The target is a segment of intraflagellar transport protein 122 homolog (IFT122), part of the machinery that moves cargo along eukaryotic cilia.

Target sequence: MRAVKLWVDNVRDKDQNPQCIYDLAFHPEGKLLIVTAGSRVLVYDSSDGRVQQTLKGHRDLVYCLSYTRDGSRFASGGADKTVIIWDAESGEGVLKYTHNDSIQCLAYSPVSQLLLSCTSSDIG

The binding site centers on one strand and its flanking loops. The binder is a 115-residue nanobody (VHH), numbered sequentially rather than by an antibody scheme.

Starting nanobody: QVQLQESGGGLVQAGGSLRLSCAASGSSVSKYFNTWYRQAPGKQREWVATMNSKGTILYASSVEGRFTLSRDNAKNTVYLQMNSLKPEDTAVYYCNLDDFGDDYWGQGTQVTVSS

In silico complex, binder last:
């Protein structure tokens, strides 16, 4: 099987410079794609690349994303030391909590609703 | 300006219960994420439980089933009911309100669980 180009989007910041993308994740059913974009999370329609929502709540770069197994929620985390849990359908922030250091990685359990978060402090 | 006052901490035997209160002034608690954190001596601050403005609640796995977060909008107060307490629950507990803009913190209340 070879790759086929379906769509492209060029993500820009407020100054129209290219935006670095640190993470992305498909909804488990494949209809949505979430992407980090600076302090934002963009929600794309995976079939045509239209941005359905832009989620704002982080105060600094977002580094990581993870969907629940059923796709009903996802988490984001980053440099503001904050994890935000979002309702996947409405895009509403459901829960927010802050760790003591930047969130470098997030993962939901594939068999439960447990969320693991990793911070940079476990290296120092 | 939002101000928070925690109360209800103290010394309790393992297996006992305490109810922490976080009374707010200057704005309604219902406009905010209402969160409890705790910090044990020599450890990093740990998230305990959060309620959003619509009343959806999430608990840390270490306390789920034992702690209950609730809110009384008429008294503008957030509560943490802590049952089946363990020595590992010993910490200073902090109340936090956050609305994606500014956040507000109480001064903390000590909870000590003896064996």
């Amino acid at each position: 099987m070879r790759a086929v180009k379906l769509w492209v989007d060029n993500v820009r910041d407020k100054d129209q410079n290219p935006q670095c993308i640190y993470d992305l994740a498909f909804h488990p059913e494949g209809k949505l794609l979430i992407v980090t974009a600076g302090s934002r999370v963009l929600v794309y329609d995976s079939s045509d690349g239209r941005v359905q929502q832009t989620l704002k709540g982080h105060r600094d770069l977002v580094y990581c994303l993870s969907y629940t197994r059923d796709g009903s929620r996802f988490a984001s985390g980053g440099a503001d030391k904050t994890v935000i849990i979002w309702d996947a359908e409405s895009g509403e922030g459901v829960l927010k909590y802050t760790h003591n250091d930047s969130i470098q990685c997030l993962a939901y359990s594939p068999v439960s609703q447990l969320l693991l978060s990793c911070t940079s402090s476990d290296i120092g | 300006q939002v101000q928070l006052q925690e109360s209800g901490g103290g010394l309790v035997q393992a297996g006992g219960s305490l109810r922490l209160s976080c009374a707010a002034s200057g704005s309604s608690v219902s406009k905010y994420f209402n969160t409890w954190y705790r910090q044990a001596p020599g450890k990093q601050r740990e998230w305990v439980a959060t309620m959003n403005s619509k009343g959806t609640i999430l608990y840390a796995s270490s306390v789920e089933g034992r702690f209950t977060l609730s809110r009384d909008n008429a008294k503008n107060t957030v509560y943490l009911q802590m049952n089946s307490l363990k020595p590992e629950d010993t910490a200073v507990y902090y109340c936090n309100l956050d609305d994606f803009g500014d956040d507000y913190w109480g001064q903390g209340t000590q909870v000590t669980v003896s064996s």

The target's central strand runs V94, L95, K96, Y97 and T98, with E92 and G93 before it and H99 and N100 after it. R59, R73, I84 and I85 complete the site. All structures and binding effects described here are computational predictions, not experimental results.

In the starting model, nanobody F33 (CDR1) lies across target G93 to K96. CDR2 meets target E92, V94 and L95, while CDR3 reaches G57, R59, I84 and K96. Framework residues cover the target from Y97 to N100. Every mutation is in the nanobody and is made on the template, the best design up to that point.

## Design 1: L58R and F100L

With L58R and F100L, predicted affinity is lower than for the starting template. There, L58 in CDR2 rests against target L95, and F100 in CDR3 against target G57, I84 and K96. The mutant cannot be placed reliably, so its contacts are unknown. A charge beside a hydrophobic residue or the loss of an aromatic ring could each be responsible.

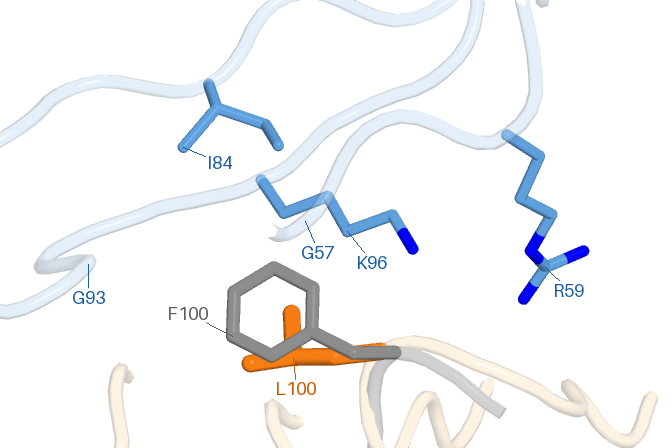
F100L is overlaid on the template pose, with the old side chain gray, the new one orange, and target G57, R59, I84, G93 and K96 blue. Throughout, dashed lines are the polar contacts of just the one model drawn; the discussion ignores those that don't recur across predictions.

## Design 2: F100L and D102N

Pairing F100L with D102N is disfavored by the calculation. Nanobody D102, also in CDR3, only grazes target R59, although neutralizing it could remove some electrostatic attraction. No dependable complex emerges, and this effect cannot be separated from the loss of the F100 ring.

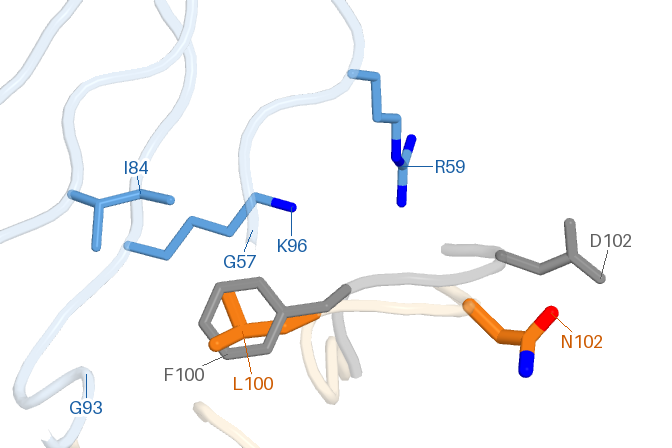
F100L and D102N are shown with target G57, R59, I84, G93 and K96.

## Design 3: T50K and F100Y

The combination of T50K and F100Y is predicted to be damaging. T50 in CDR2 sits against target L95, probably a poor neighbor for a long, charged lysine. Tyrosine preserves the ring at nanobody position 100 but adds a hydroxyl near target G57, I84 and K96. The mutant's placement is uncertain, and neither mutation can be singled out.

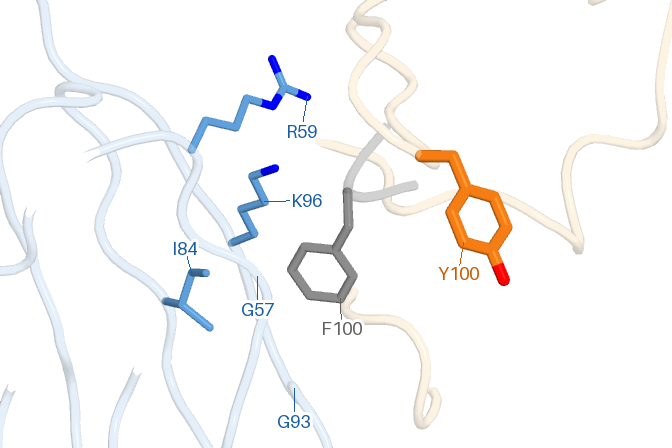
F100Y is overlaid on the template pose beside target G57, R59, I84, G93 and K96.

## Design 4: G101L

G101L lowers predicted affinity. In the template, this CDR3 glycine hydrogen-bonds to target R59 through its backbone. Leucine could in principle make the same bond, and without a reliable model of the mutant the contacts do not explain the loss.

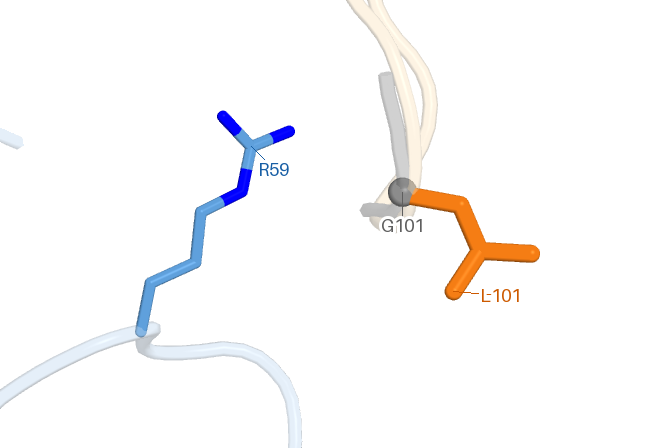
G101L is shown next to target R59.

## Design 5: T50D

T50D is disfavored by the calculation, and the new binding geometry is unresolved. Aspartate is close to threonine in size but lacks its methyl group and carries a charge. The likely cost is stripping water from that charge where T50 meets the nonpolar side chain of target L95.

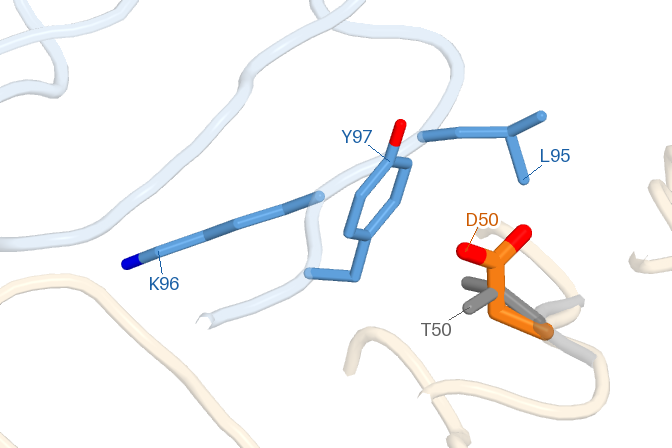
T50D is superposed on the template pose near target L95, K96 and Y97.

## Design 6: F33Y and F100L

For F33Y with F100L, predicted affinity is lower. Both template phenylalanines touch target K96, and F33 also covers target G93, V94 and L95. One ring gains a polar group while the other is removed, which may disturb packing around the lysine, but there is no trustworthy mutant structure to confirm this.

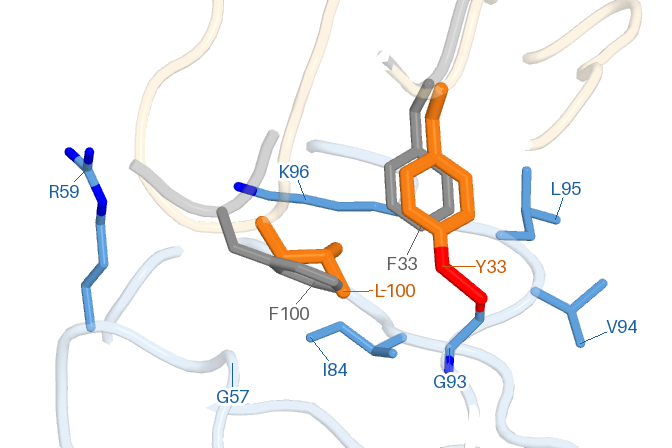
F33Y and F100L are shown with target G57, R59, I84 and G93 to K96.

## Design 7: F100L

F100L alone is predicted to be damaging and leaves the complex poorly defined. Leucine is hydrophobic, but it probably cannot replace the broad, flat surface that phenylalanine presents to target G57, I84 and K96. This mutation could account for the losses in designs 1, 2 and 6, so those say little about L58R, D102N or F33Y. The starting nanobody is still the template.

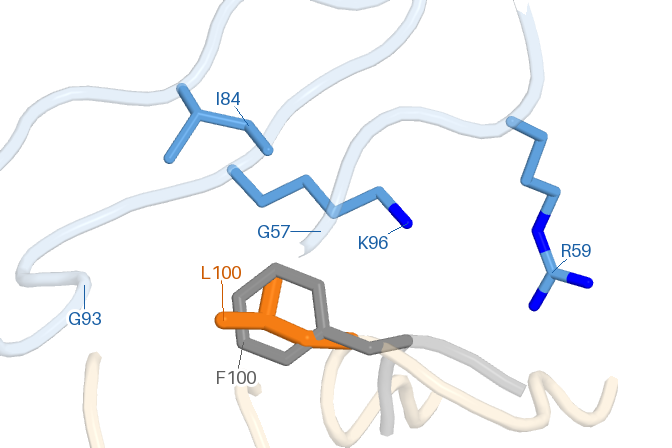
F100L is shown among target G57, R59, I84, G93 and K96.

## Design 8: F100W and D103S

With F100W and D103S, predicted affinity is higher, and this design becomes the template. W100 keeps the contacts with target G57, I84 and K96 and adds G93. Nanobody D103 only brushes target R59, and its serine replacement has no stable target contact. Elsewhere, nanobody F33 loses its packing against target G93, and nanobody N52 its packing against V94. The larger ring is a plausible source of the gain, although D103S may contribute.

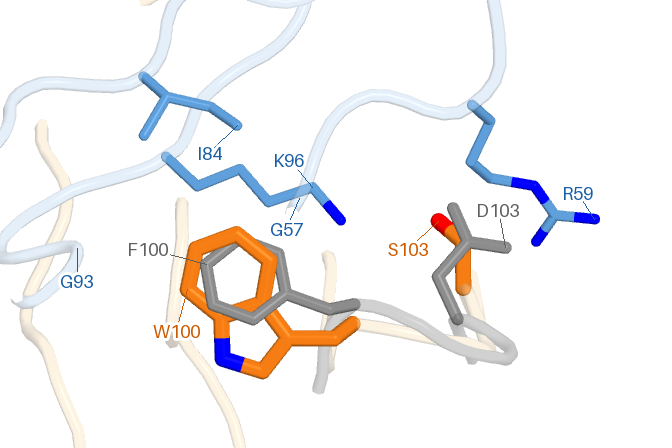
F100W and D103S are shown with target G57, R59, I84, G93 and K96.

## Design 9: L58Y and D98E

L58Y together with D98E is disfavored by the calculation. In the template, L58 contacts target L95, while D98 in CDR3 lies against target K96 and forms a salt bridge with it. Glutamate retains the charge, but its extra methylene may misalign the pair, and tyrosine may be too bulky at position 58. The mutant's orientation is too uncertain to distinguish these possibilities.

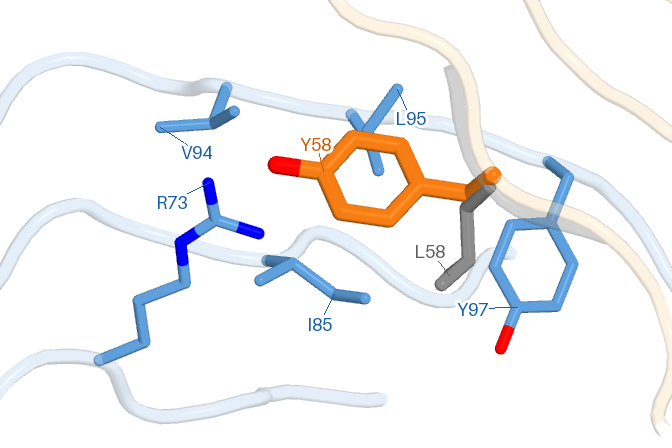
L58Y is overlaid on the template pose with target R73, I85, V94, L95 and Y97.

## Design 10: N52F

N52F is predicted to be severely damaging, and no convincing complex is obtained. N52 in CDR2 hydrogen-bonds to the backbone of target V94. A phenyl side chain cannot make this bond and probably crowds the strand as well.

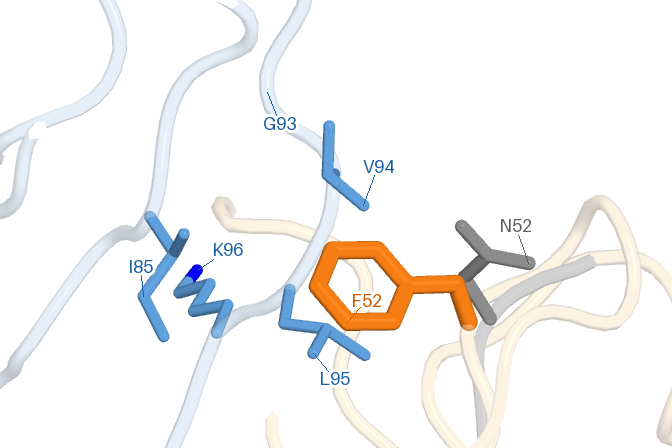
N52F is superposed on the template pose near target I85 and G93 to K96.

## Design 11: F33I

F33I is favored by the calculation and enters the template. Whereas F33 touches target V94, L95 and K96, isoleucine retains only K96. Nanobody N52 and W100 both gain packing against target L95. At the same time, W100 leaves target G57, and nanobody D99 loses a backbone hydrogen bond to target K96. The smaller CDR1 side chain may let its neighbors settle closer to L95, outweighing these losses.

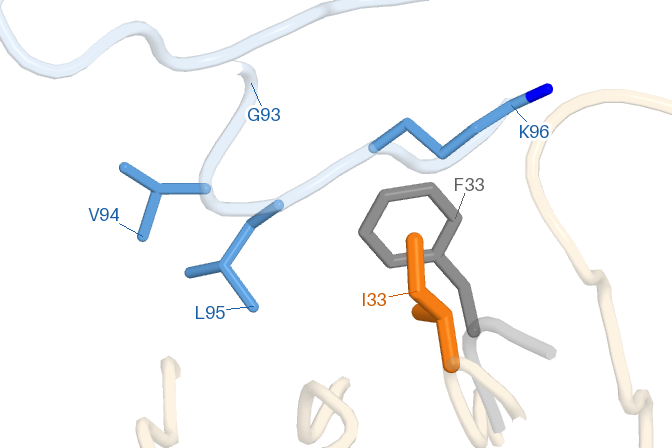
F33I is shown against target G93, V94, L95 and K96.

## Design 12: M51G and I57Y

The CDR2 pair M51G and I57Y is predicted to be advantageous, and both mutations are carried forward. Position 51 has only marginal contact with target L95 before and after. Y57 just reaches L95, whereas I57 has no consistent target contact. Nanobody T56 now packs against L95, and I33 loses its packing with target K96. The benefit may come indirectly from a reshaped loop, and it cannot be assigned to either mutation.

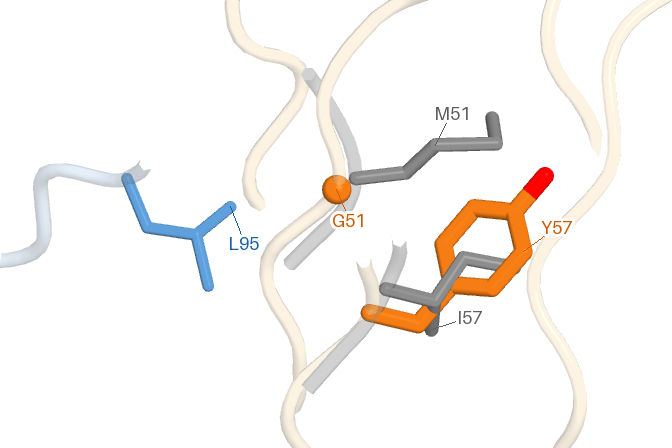
M51G and I57Y are shown with target L95.

## Design 13: N52T

With N52T, predicted affinity is much lower. Template N52 now both bonds to the target V94 backbone and rests against L95. The mutant has no well-defined binding mode, but threonine is shorter and branched, and its hydroxyl may not reach the point that the amide does. Polarity alone appears insufficient here.

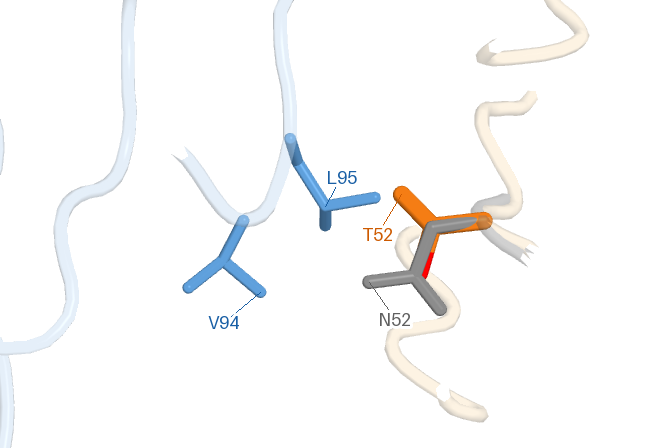
N52T is overlaid on the template pose beside target V94 and L95.

## Design 14: T35D and G51D

T35D with G51D is strongly disfavored by the calculation. T35 in CDR1 lightly touches target K96 and Y97, and G51 skims target L95. The mutant cannot be positioned with confidence. Despite the nearby lysine, two new carboxylates may be hard to accommodate in confined positions, or may disturb the nanobody's own fold.

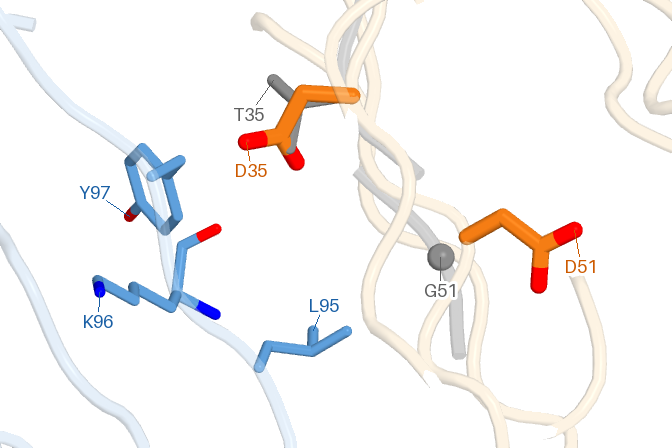
T35D and G51D are superposed on the template pose near target L95, K96 and Y97.

## Design 15: T35S and N52F

Combining T35S and N52F sharply lowers predicted affinity and gives no reliable complex. Serine removes a methyl group at the fringe of target K96 and Y97, while phenylalanine removes the amide that bonds to target V94. N52F is probably the main cause, given its large effect alone in design 10.

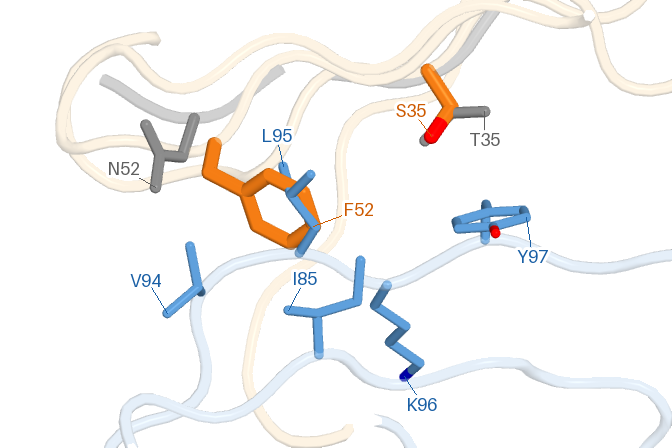
N52F and T35S are overlaid on the template pose with target I85 and V94 to Y97.

## Design 16: D98H

D98H is predicted to be highly damaging. Histidine still lies against target K96 and forms a hydrogen bond to its backbone, but the salt bridge is gone. Nanobody W100 also loses its packing with target V94 and L95. This suggests that the charge pair matters both directly and by holding CDR3 in position.

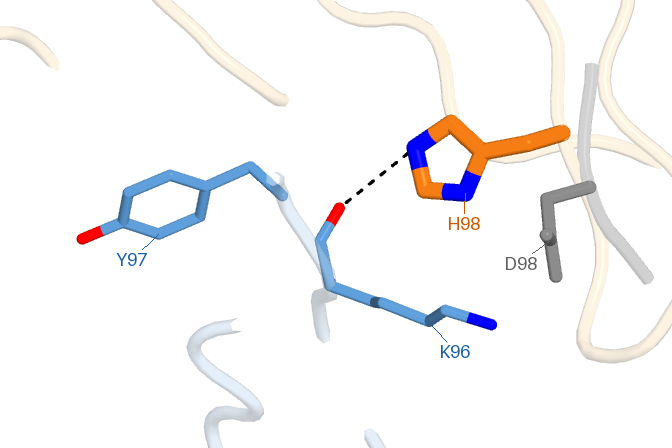
D98H is shown with target K96 and Y97.

## Design 17: T50A and D98T

For T50A with D98T, predicted affinity is lower. Template T50 packs against target L95 and Y97, which alanine scarcely reaches. Threonine at nanobody position 98 loses the salt bridge and keeps only a glancing contact with target K96. Nanobody N52 also loses its packing against L95. Both mutations thin the modelled interface, and their shares of the loss are unknown.

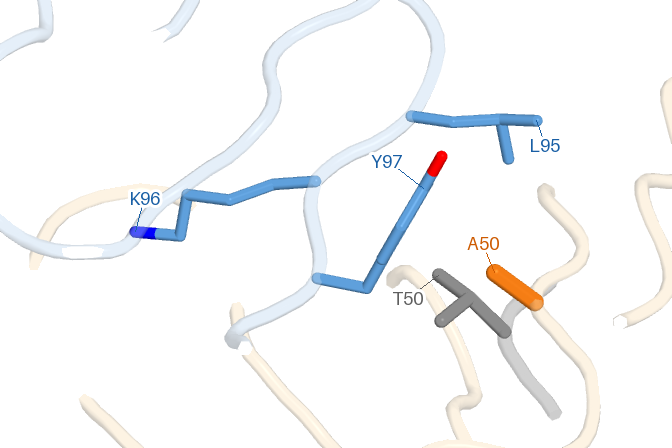
T50A is shown beside target L95, K96 and Y97.

## Design 18: G101Y

G101Y is predicted to be tolerated, with no clear gain or loss, and the template stays unchanged. The backbone hydrogen bond to target R59 persists, and the ring adds no packing against the target. Glycine is therefore not essential on this template, and bulk alone is unlikely to explain the result for G101L on the earlier one.

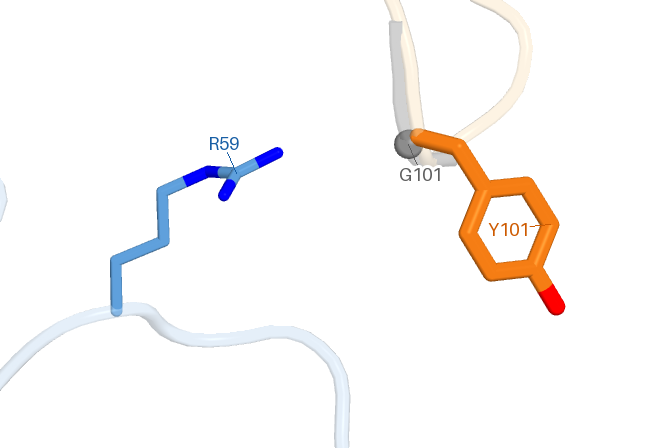
G101Y is shown next to target R59.

## Final design and interface preferences

Design 12 is the best overall and carries F33I, M51G, I57Y, F100W and D103S. Its predicted affinity is much higher than that of the starting nanobody, and its interface is modelled with moderate confidence.

Final nanobody: QVQLQESGGGLVQAGGSLRLSCAASGSSVSKYINTWYRQAPGKQREWVATGNSKGTYLYASSVEGRFTLSRDNAKNTVYLQMNSLKPEDTAVYYCNLDDWGDSYWGQGTQVTVSS

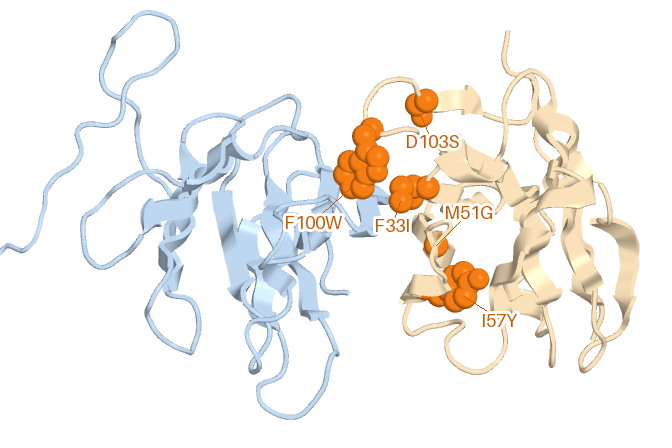
The whole final complex is shown with the target pale blue, the nanobody pale orange, and side chains that differ from the start as orange spheres.

The predictions favor a binder that grips the target's V94 to T98 strand through three main side chains. These are an aspartate at nanobody position 98 to pair with target K96, an asparagine at 52 to bond to the V94 backbone, and a large aromatic at 100. In the best design that aromatic is tryptophan, spanning target I84 and G93 to K96.

Around these, the calculation prefers threonine at nanobody position 50, against target L95 and Y97, and isoleucine over phenylalanine at 33. G51 and Y57 are favored as a pair. Nanobody T56 and L58 add packing along the strand, and the backbone at 101 holds target R59. Framework Y37, Q44, R45 and W47 contact target Y97, T98 and N100, although no design tests them.

The mutations to avoid, according to the predictions, are those that remove the N52 amide or the D98 charge, put leucine at 100 or 101, or bring a charge to position 50 beside target L95. Aspartates introduced together at 35 and 51 are also strongly disfavored.